Shaping a minibinder for a retrotransposon gag domain protein

The target is a CCHC-type zinc finger, retrotransposon gag domain protein from Anthemideae, or possibly one domain of it: MTRVDFCDVFFTQYFPLAEQQKFEREYHTIRQEDRETTKEFMKRFLMLAGFQRAKAGTQEVQASHFKWGLQEWILDGIVNTKFTDVAQVANAGRNIELLRKRNRENKRNRDGDRIRSAVAPT

The starting design is a 67-residue minibinder: SKKKLKKKLKKVKKVRKAMKIFVADFRAEEIRALGDDANSPDGRKEFREFKRIFRKLLRLAVKRILQ

Modelled complex:
């Protein structure tokens, strides 16, 4: 019996079933929230995946689950890309977030003739 | 009875051991997923939150065993 198998066996035997079922439901329904960055979402995801451990599957299965949990405008940018782990997905999602921020900043500069000072970055 | 209590305390010891293993495995996976960010202030905060949740769940499991 591997160390993971030992932990899973004792976890399922002694951990209250209601709490196990709650975390399982939360893991399988996890979705990025509208105001949540991809980094914040990854932290929440890793915590729930940690409770599922063996049930969360391989790194690739977890990466796929995390990717399909991303909000639409981020997912749209990477939907056709295969990832090997959650960190790769998060990096790709962060790139999509940064591109959107850059585009919004360029649009505001063009429309309003607004020049950002070096003193007030965001 | 003393025999029943001793058996329950043995189960508690096994549950505590399983939880320690589970927390260690989570930390290893967190380090693999986050790399250097696992030891950043944000990464350490996330690990502390995970441990806090498991300690709470451990208390519930122990309560059920001793019930």
């Amino acid at each position: 019996m591997t160390r993971v198998d030992f932990c899973d066996v004792f976890f399922t035997q002694y951990f209250p079933l209601a709490e196990q079922q709650k975390f399982e439901r939360e893991y399988h329904t996890i979705r990025q929230e509208d105001r949540e960055t991809t980094k914040e979402f990854m932290k929440r995801f890793l915590m729930l995946a940690g409770f599922q451990r063996a049930k969360a599957g391989t790194q690739e299965v977890q990466a796929s689950h995390f990717k399909w949990g991303l909000q639409e405008w981020i997912l749209d940018g990477i939907v056709n890309t295969k990832f090997t782990d959650v960190a790769q997905v998060a990096n790709a999602g962060r790139n999509i977030e940064l591109l959107r921020k850059r585009n919004r900043e360029n649009k505001r500069n063009r429309d309003g003739d607004r020049i950002r000072s070096a003193v007030a970055p965001t | 009875s003393k025999k029943k209590l001793k058996k329950k305390l043995k189960k508690v010891k096994k549950v505590r051991k399983a939880m320690k293993i589970f927390v260690a495995d989570f930390r290893a996976e967190e380090i693999r997923a986050l790399g250097d960010d696992a030891n950043s202030p944000d990464g350490r905060k996330e690990f502390r939150e995970f441990k806090r949740i498991f300690r709470k769940l451990l208390r519930l499991a122990v309560k059920r065993i001793l019930q």

The site on the target is mostly helical. Phe10, Tyr14, Phe15, Phe23 and Phe51 offer aromatic surface, while Met42, Leu46 and Met47 add flexible hydrophobic side chains. Its charged residues include Glu19, Lys39, Lys43 and Arg53. All structures and binding effects described here come from computation, not measurement.

Each mutant is built on the working design, the best sequence so far, and compared with it. Initially that is the starting design, which the model cannot place on the target with confidence.

1. With M19L in the binder's first helix and A61L in its second, the predicted interaction with the target suffers. Leucine is branched where methionine is not, and it is bulkier than alanine. Neither design has a dependable pose, however, so contacts cannot explain the loss.

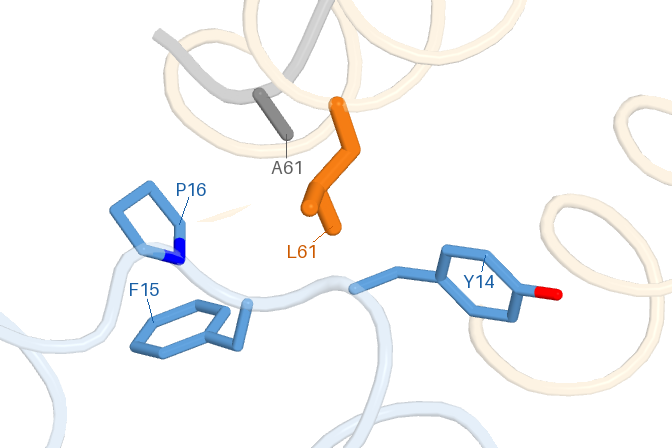
A61L, with the old side chain in gray, the new one in orange, and target Tyr14, Phe15 and Pro16 in blue. In every panel, a dashed line is a polar contact in that particular model; the text goes by what most predictions agree on, which may be fewer bonds.

2. Against the working design, M19W with R27D likely loses on predicted binding. The first helix gains a large aromatic ring and swaps a positive charge for a negative one. Its placement stays uncertain, and either mutation could be responsible.

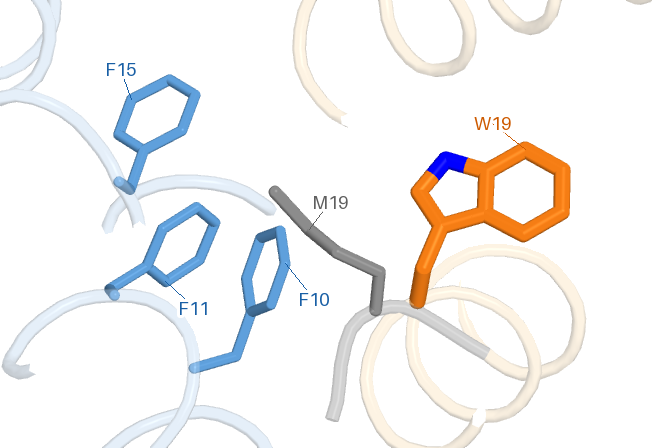
M19W with target Phe10, Phe11 and Phe15.

3. For M19Y, I21A and E46I, the model expects binding to hold about level. The first helix gains a ring and loses a branched side chain, while the second trades an acid for a hydrophobic residue. No clear binding mode emerges, and the working design stays.

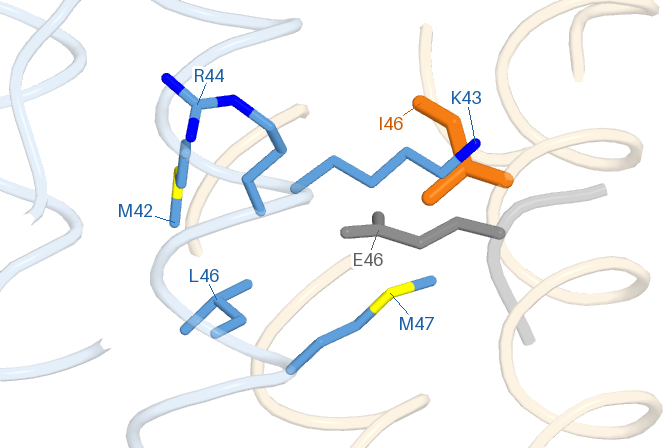
E46I with target Lys43, Leu46 and Met47.

4. The interaction between the target and the R27W, F50L mutant is predicted to suffer. Tryptophan replaces a charge on the first helix, and leucine replaces a ring on the second. The pose is too uncertain to suggest a cause.

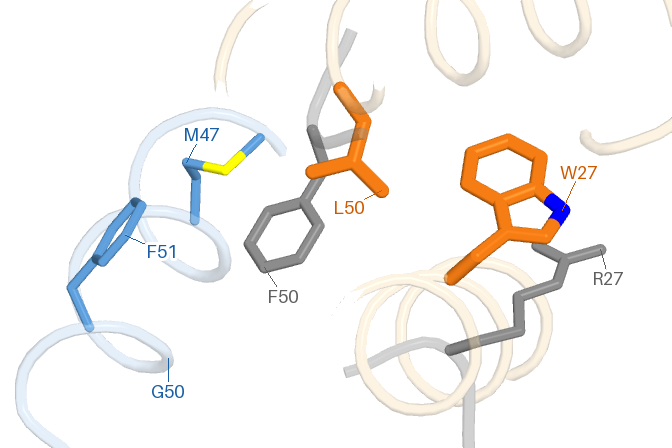
F50L and R27W with target Met47, Gly50 and Phe51.

5. K14L, D25W and I65W together likely lose to the working design on computed binding. Hydrophobic residues replace charges on the first helix, and the end of the second grows bulkier. All that extra nonpolar surface still gives no well-defined complex.

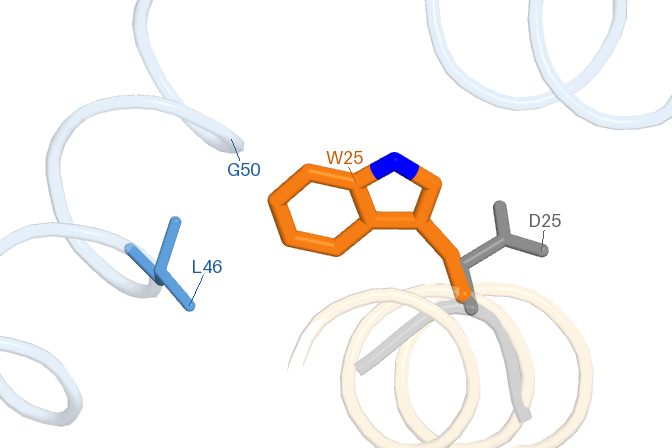
D25W with target Leu46 and Gly50, the old binder laid onto the new pose.

6. For D25N, E49K and L57F, the model expects binding to stay much the same. This mutant can be placed, with Phe57 on its second helix lying against target Phe15, Glu19, Phe23 and Phe51, a plausible home for a ring. Binder Asn25 and Lys49 make no consistent contact. The mutations are not kept.

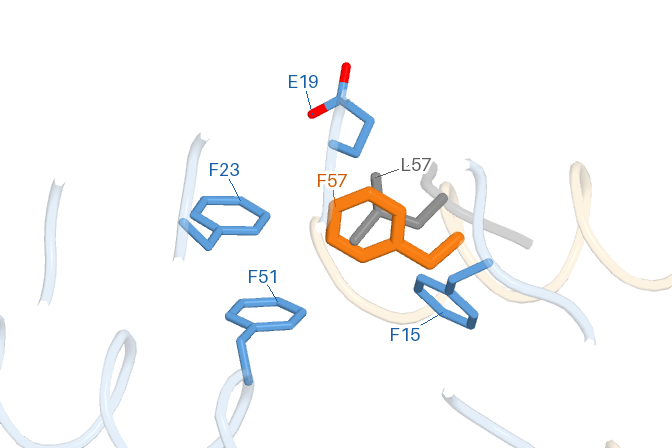
L57F with target Phe15, Glu19, Phe23 and Phe51.

7. With F26Q, D42S and F50M, the modelled interaction is essentially unaffected. Each helix gives up a phenylalanine, and the second also loses a charge. A tie between two designs that lack a reliable pose says little about whether those rings matter in a formed interface.

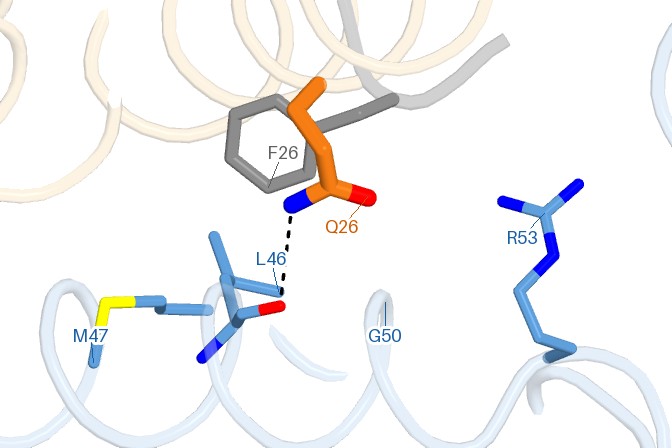
F26Q with target Leu46, Met47, Gly50 and Arg53.

8. Against the working design, K17E, F22E and F50A likely lose on predicted binding. The first helix becomes more acidic and both helices shed aromatic surface, but there are no trustworthy contacts to interpret. The starting sequence remains the working design.

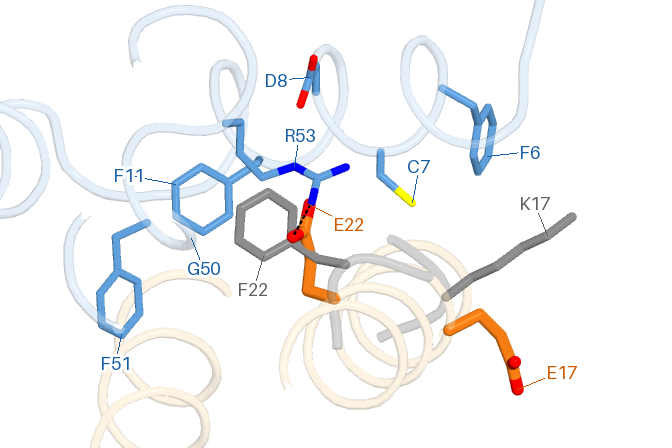
F22E and K17E with target Cys7, Asp8, Phe11, Phe51 and Arg53.

9. For A18L and E46M, the model expects binding to rise sharply. The complex is now well defined. Leu18 on the first helix rests against target Cys7, Phe10 and Phe11, while Met46 on the second meets target Lys43, Leu46 and Met47. Hydrophobic contact at separate parts of the site may settle both helices, though the credit cannot be divided. This mutant becomes the working design.

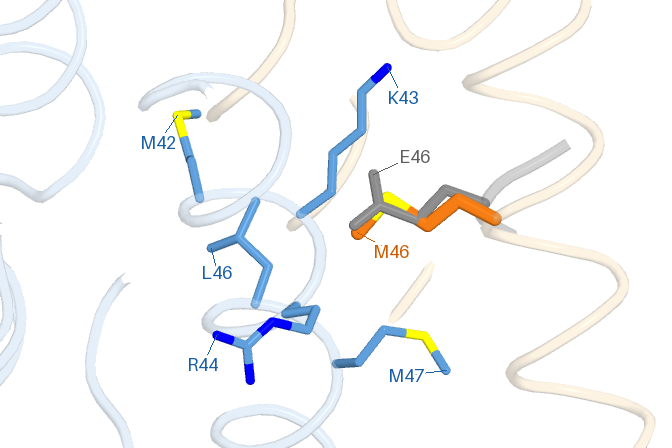
E46M with target Lys43, Leu46 and Met47.

10. The interaction between the target and the A33M, F54S mutant is predicted to benefit. Ala33, at the end of the first helix, reaches only target Leu46, whereas methionine also reaches Met42, Asp85, Val86 and Ala87. On the second helix, Phe54 lies against target Phe11, Phe15 and Phe51, but serine just grazes Phe51. Elsewhere, binder Phe22 gains target Phe51 and binder Phe26 gains target Gly50, while binder Ile21 and Asp25 lose target Cys7 and Arg53, respectively. Longer reach, relief of crowding, or both could explain the gain. Both mutations are carried forward.

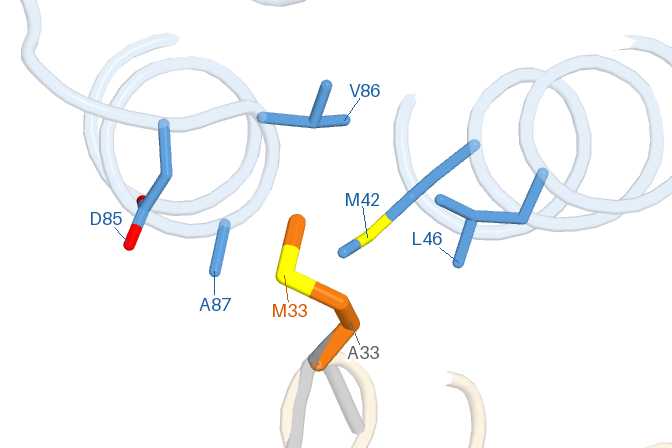
A33M with target Met42, Leu46, Asp85, Val86 and Ala87.

11. L34R, L57V and A61G likely lose to the working design on modelled binding. In the binder's loop, Arg34 keeps leucine's partners. Val57 retains target Phe15 and picks up Phe11 but gives up Glu19 and Phe51, and Gly61 loses most of alanine's contact with target Tyr14 and Phe15. Salt bridges shift too: target Lys43 passes from binder Asp37 to Asp42, and target Asp85 loses binder Arg32. Thinner packing along the second helix is one plausible cause.

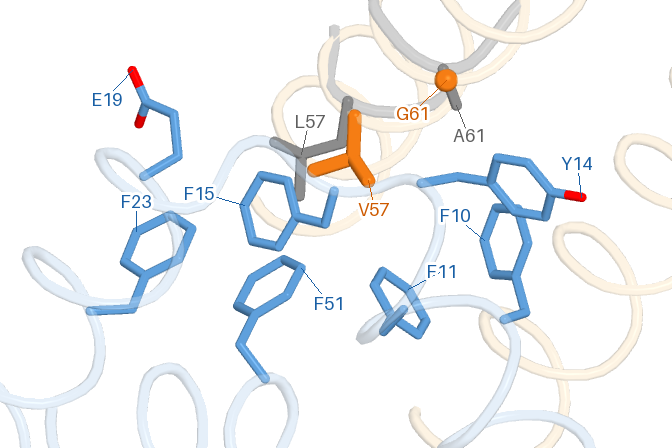
L57V and A61G with target Phe11, Tyr14, Phe15, Glu19 and Phe51.

12. For G43D, S54F and A61W, the model expects binding to fall steeply. In the working design, Gly43 only brushes target Lys43, Ser54 brushes target Phe51, and Ala61 sits against target Tyr14 and Phe15. Enlarging all of them may crowd the second helix off the site, but the mutant has no reliable pose to confirm this.

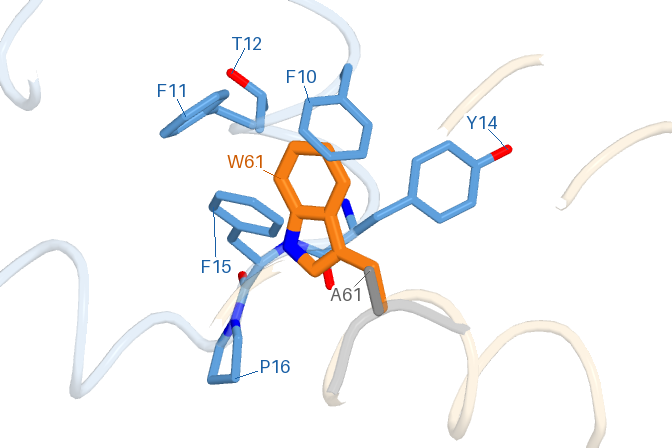
A61W with target Phe11, Tyr14, Phe15 and Pro16, the mutant laid onto the earlier design's pose.

13. With L18A, F22M and K56R, the predicted interaction benefits. Binder Leu18, by now against target Phe6 and Phe10, reverts to an alanine that meets target Cys7. Met22 keeps phenylalanine's contacts with target Phe51 and Arg53 but drops Phe11 and Gly50. On the second helix, Lys56 hardly reaches target Glu19, whereas arginine forms a salt bridge with it. Binder Asp25 regains its bridge to target Arg53 and binder Lys11 meets target Tyr14, although binder Phe26 leaves target Gly50. Better charge pairing may outweigh the lost bulk. All three mutations enter the working design.

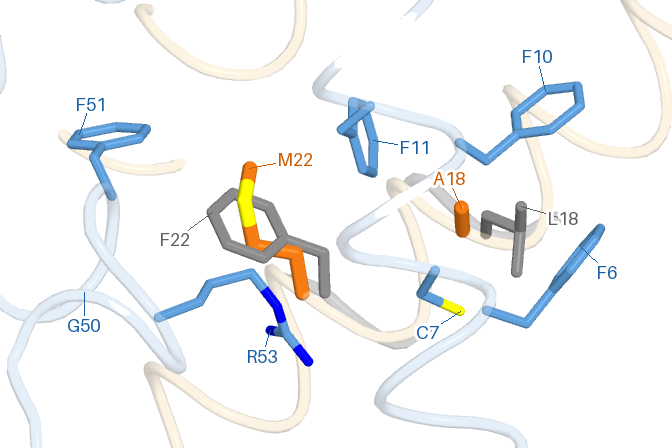
F22M and L18A with target Phe6, Cys7, Phe10, Phe51 and Arg53.

14. Against the working design, I53L with L57Y likely loses on predicted binding. Binder residue 53 contacts target Phe51 either way. Tyr57 keeps leucine's partners, target Phe15, Glu19, Phe23 and Phe51, and adds a hydrogen bond to Glu19. The contacts do not explain the loss, a reminder that an extra hydrogen bond need not improve a design.

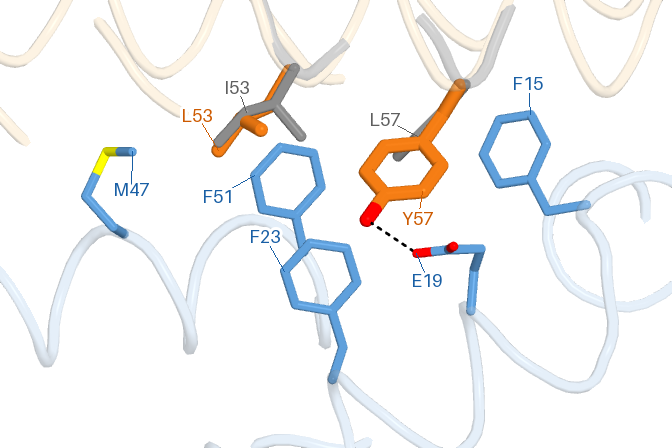
L57Y and I53L with target Phe15, Glu19, Phe23 and Phe51.

15. For K11L and D42Y, the model expects binding to fall. Leu11 still leans on target Tyr14 but cannot make lysine's hydrogen bond to it. Binder Asp42 has only a glancing contact with target Lys43, and tyrosine finds no lasting partner. In the binder's loop, Leu34 loses its packing against target Lys43 and Leu46, as does Asp37 against target Lys39. Either the missing bond or the loosened loop could be the cost.

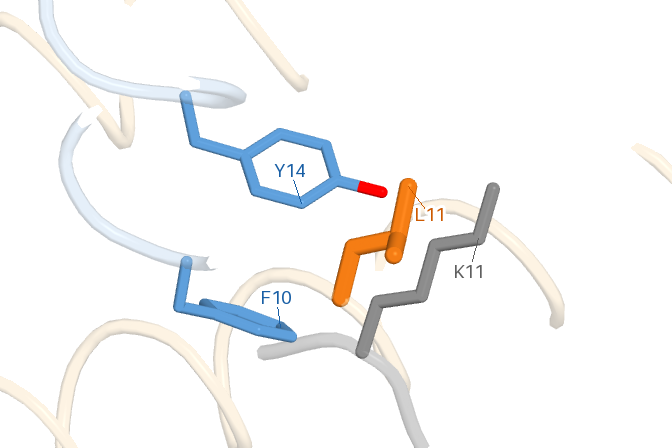
K11L with target Phe10 and Tyr14.

16. The interaction between the target and the I21M, I53L, L57Y mutant is expected to suffer. Ile21 on the first helix only skims the target, while methionine lies against target Arg3, Phe6 and Cys7, with a backbone hydrogen bond to Arg3. Binder Leu53 stays on target Phe51, and Tyr57 again bonds to target Glu19 but now misses Phe51. The added first-helix contacts evidently do not rescue the pair from mutant 14.

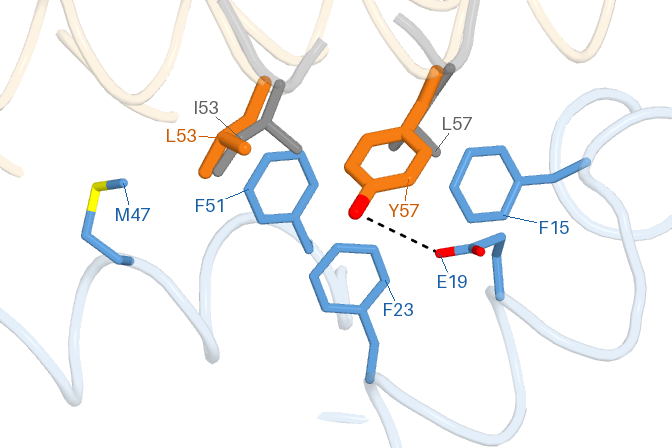
L57Y and I53L with target Phe15, Glu19, Phe23, Met47 and Phe51.

17. M22E with A61W likely loses to the working design on computed binding. Glu22 keeps methionine's contact with target Arg53 but not Phe51, and binder Asp25 loses its salt bridge. Trp61 spreads beyond target Tyr14 to Phe11, Phe15 and Leu17. Its neighbours rearrange: binder Leu57 trades target Phe15 and Phe23 for Leu17, binder Leu60 also meets Leu17, and binder Arg64 bonds to the backbone of target Pro16. These new contacts may not repay those lost on the target's phenylalanines and Arg53.

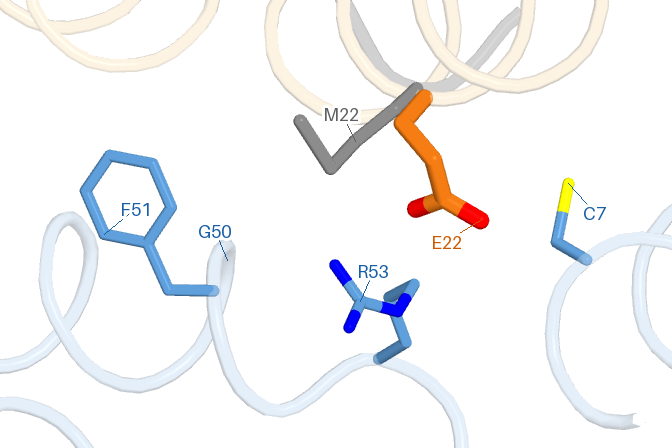
M22E with target Cys7, Gly50, Phe51 and Arg53.

18. For M22L and M33R, the model expects binding to drop. Leu22 keeps methionine's partners and adds target Phe11. Arg33 holds target Leu46 and hydrogen bonds to Gln62, but abandons Met42, Asp85, Val86 and Ala87. Binder Val15, Leu34 and Asp37 also lose some packing. A long, charged side chain may fit poorly at position 33, though it is not tested alone.

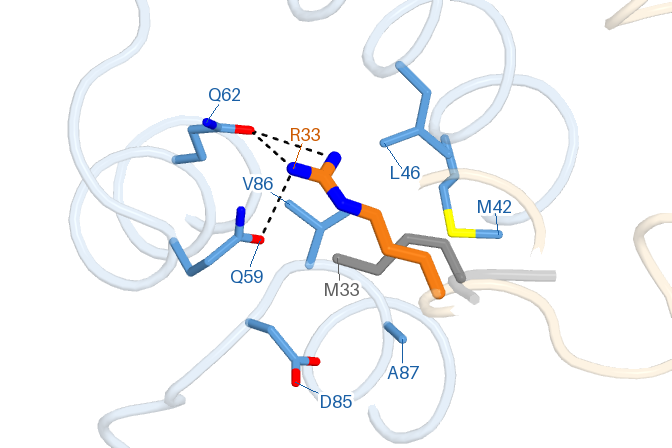
M33R with target Met42, Leu46, Gln62, Asp85, Val86 and Ala87.

19. With A18G and M33Q, the predicted interaction is largely unaffected. Gly18 gives up alanine's contact with target Cys7 and only grazes Phe6. Gln33 packs less widely than methionine, keeping target Leu46, but hydrogen bonds to the backbone of Ala87. Binder Arg64 also bonds to the backbone of target Phe15. These polar contacts may offset the lost packing. The working design is unchanged.

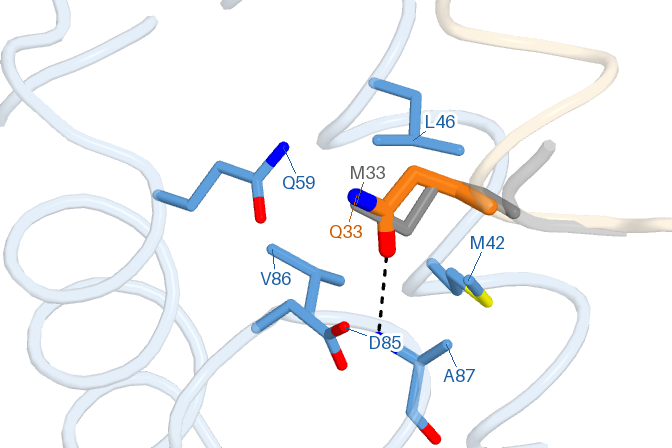
M33Q with target Met42, Leu46, Asp85, Val86 and Ala87.

The best design overall is mutant 13, which has a confidently modelled interface and is predicted to bind far better than the start. Its net mutations are F22M, A33M, E46M, F54S and K56R: SKKKLKKKLKKVKKVRKAMKIMVADFRAEEIRMLGDDANSPDGRKMFREFKRISRRLLRLAVKRILQ

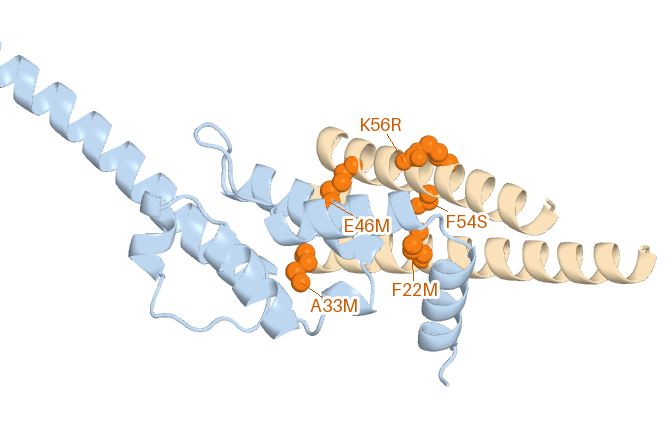
The final complex, with the target in pale blue, the binder in pale orange, and side chains that differ from the start as orange spheres.

The predictions favor a broad hydrophobic face spanning both binder helices. At one end, binder Met33, Leu34 and Met46 gather around target Leu46. In the middle, binder Phe26 and Phe50 cover target Met47, while binder Met22, Phe50, Ile53 and Leu57 surround target Phe51. At the other end, binder Val15, Ala61 and Ile65 meet target Tyr14. The preferred combination has flexible methionines at binder positions 22, 33 and 46, leucine at 57, and small residues at 18, 54 and 61. Glutamine also appears tolerable at 33.

Around that face, the predictions favor complementary polar partners: binder Asp25 for target Arg53, binder Asp37 for target Lys39 and Lys43, binder Arg56 for target Glu19, and a hydrogen bond from binder Lys11 to target Tyr14.

They disfavor mutants that put a charge at binder positions 22, 33 or 34, shrink 57 and 61 together, pair Leu53 with Tyr57, or place a bulky residue at 61. Because every mutant carries several mutations, these preferences apply most safely to the combinations tried. Across them, close-fitting side chains with matched charges nearby are predicted to serve this target better than bulk alone.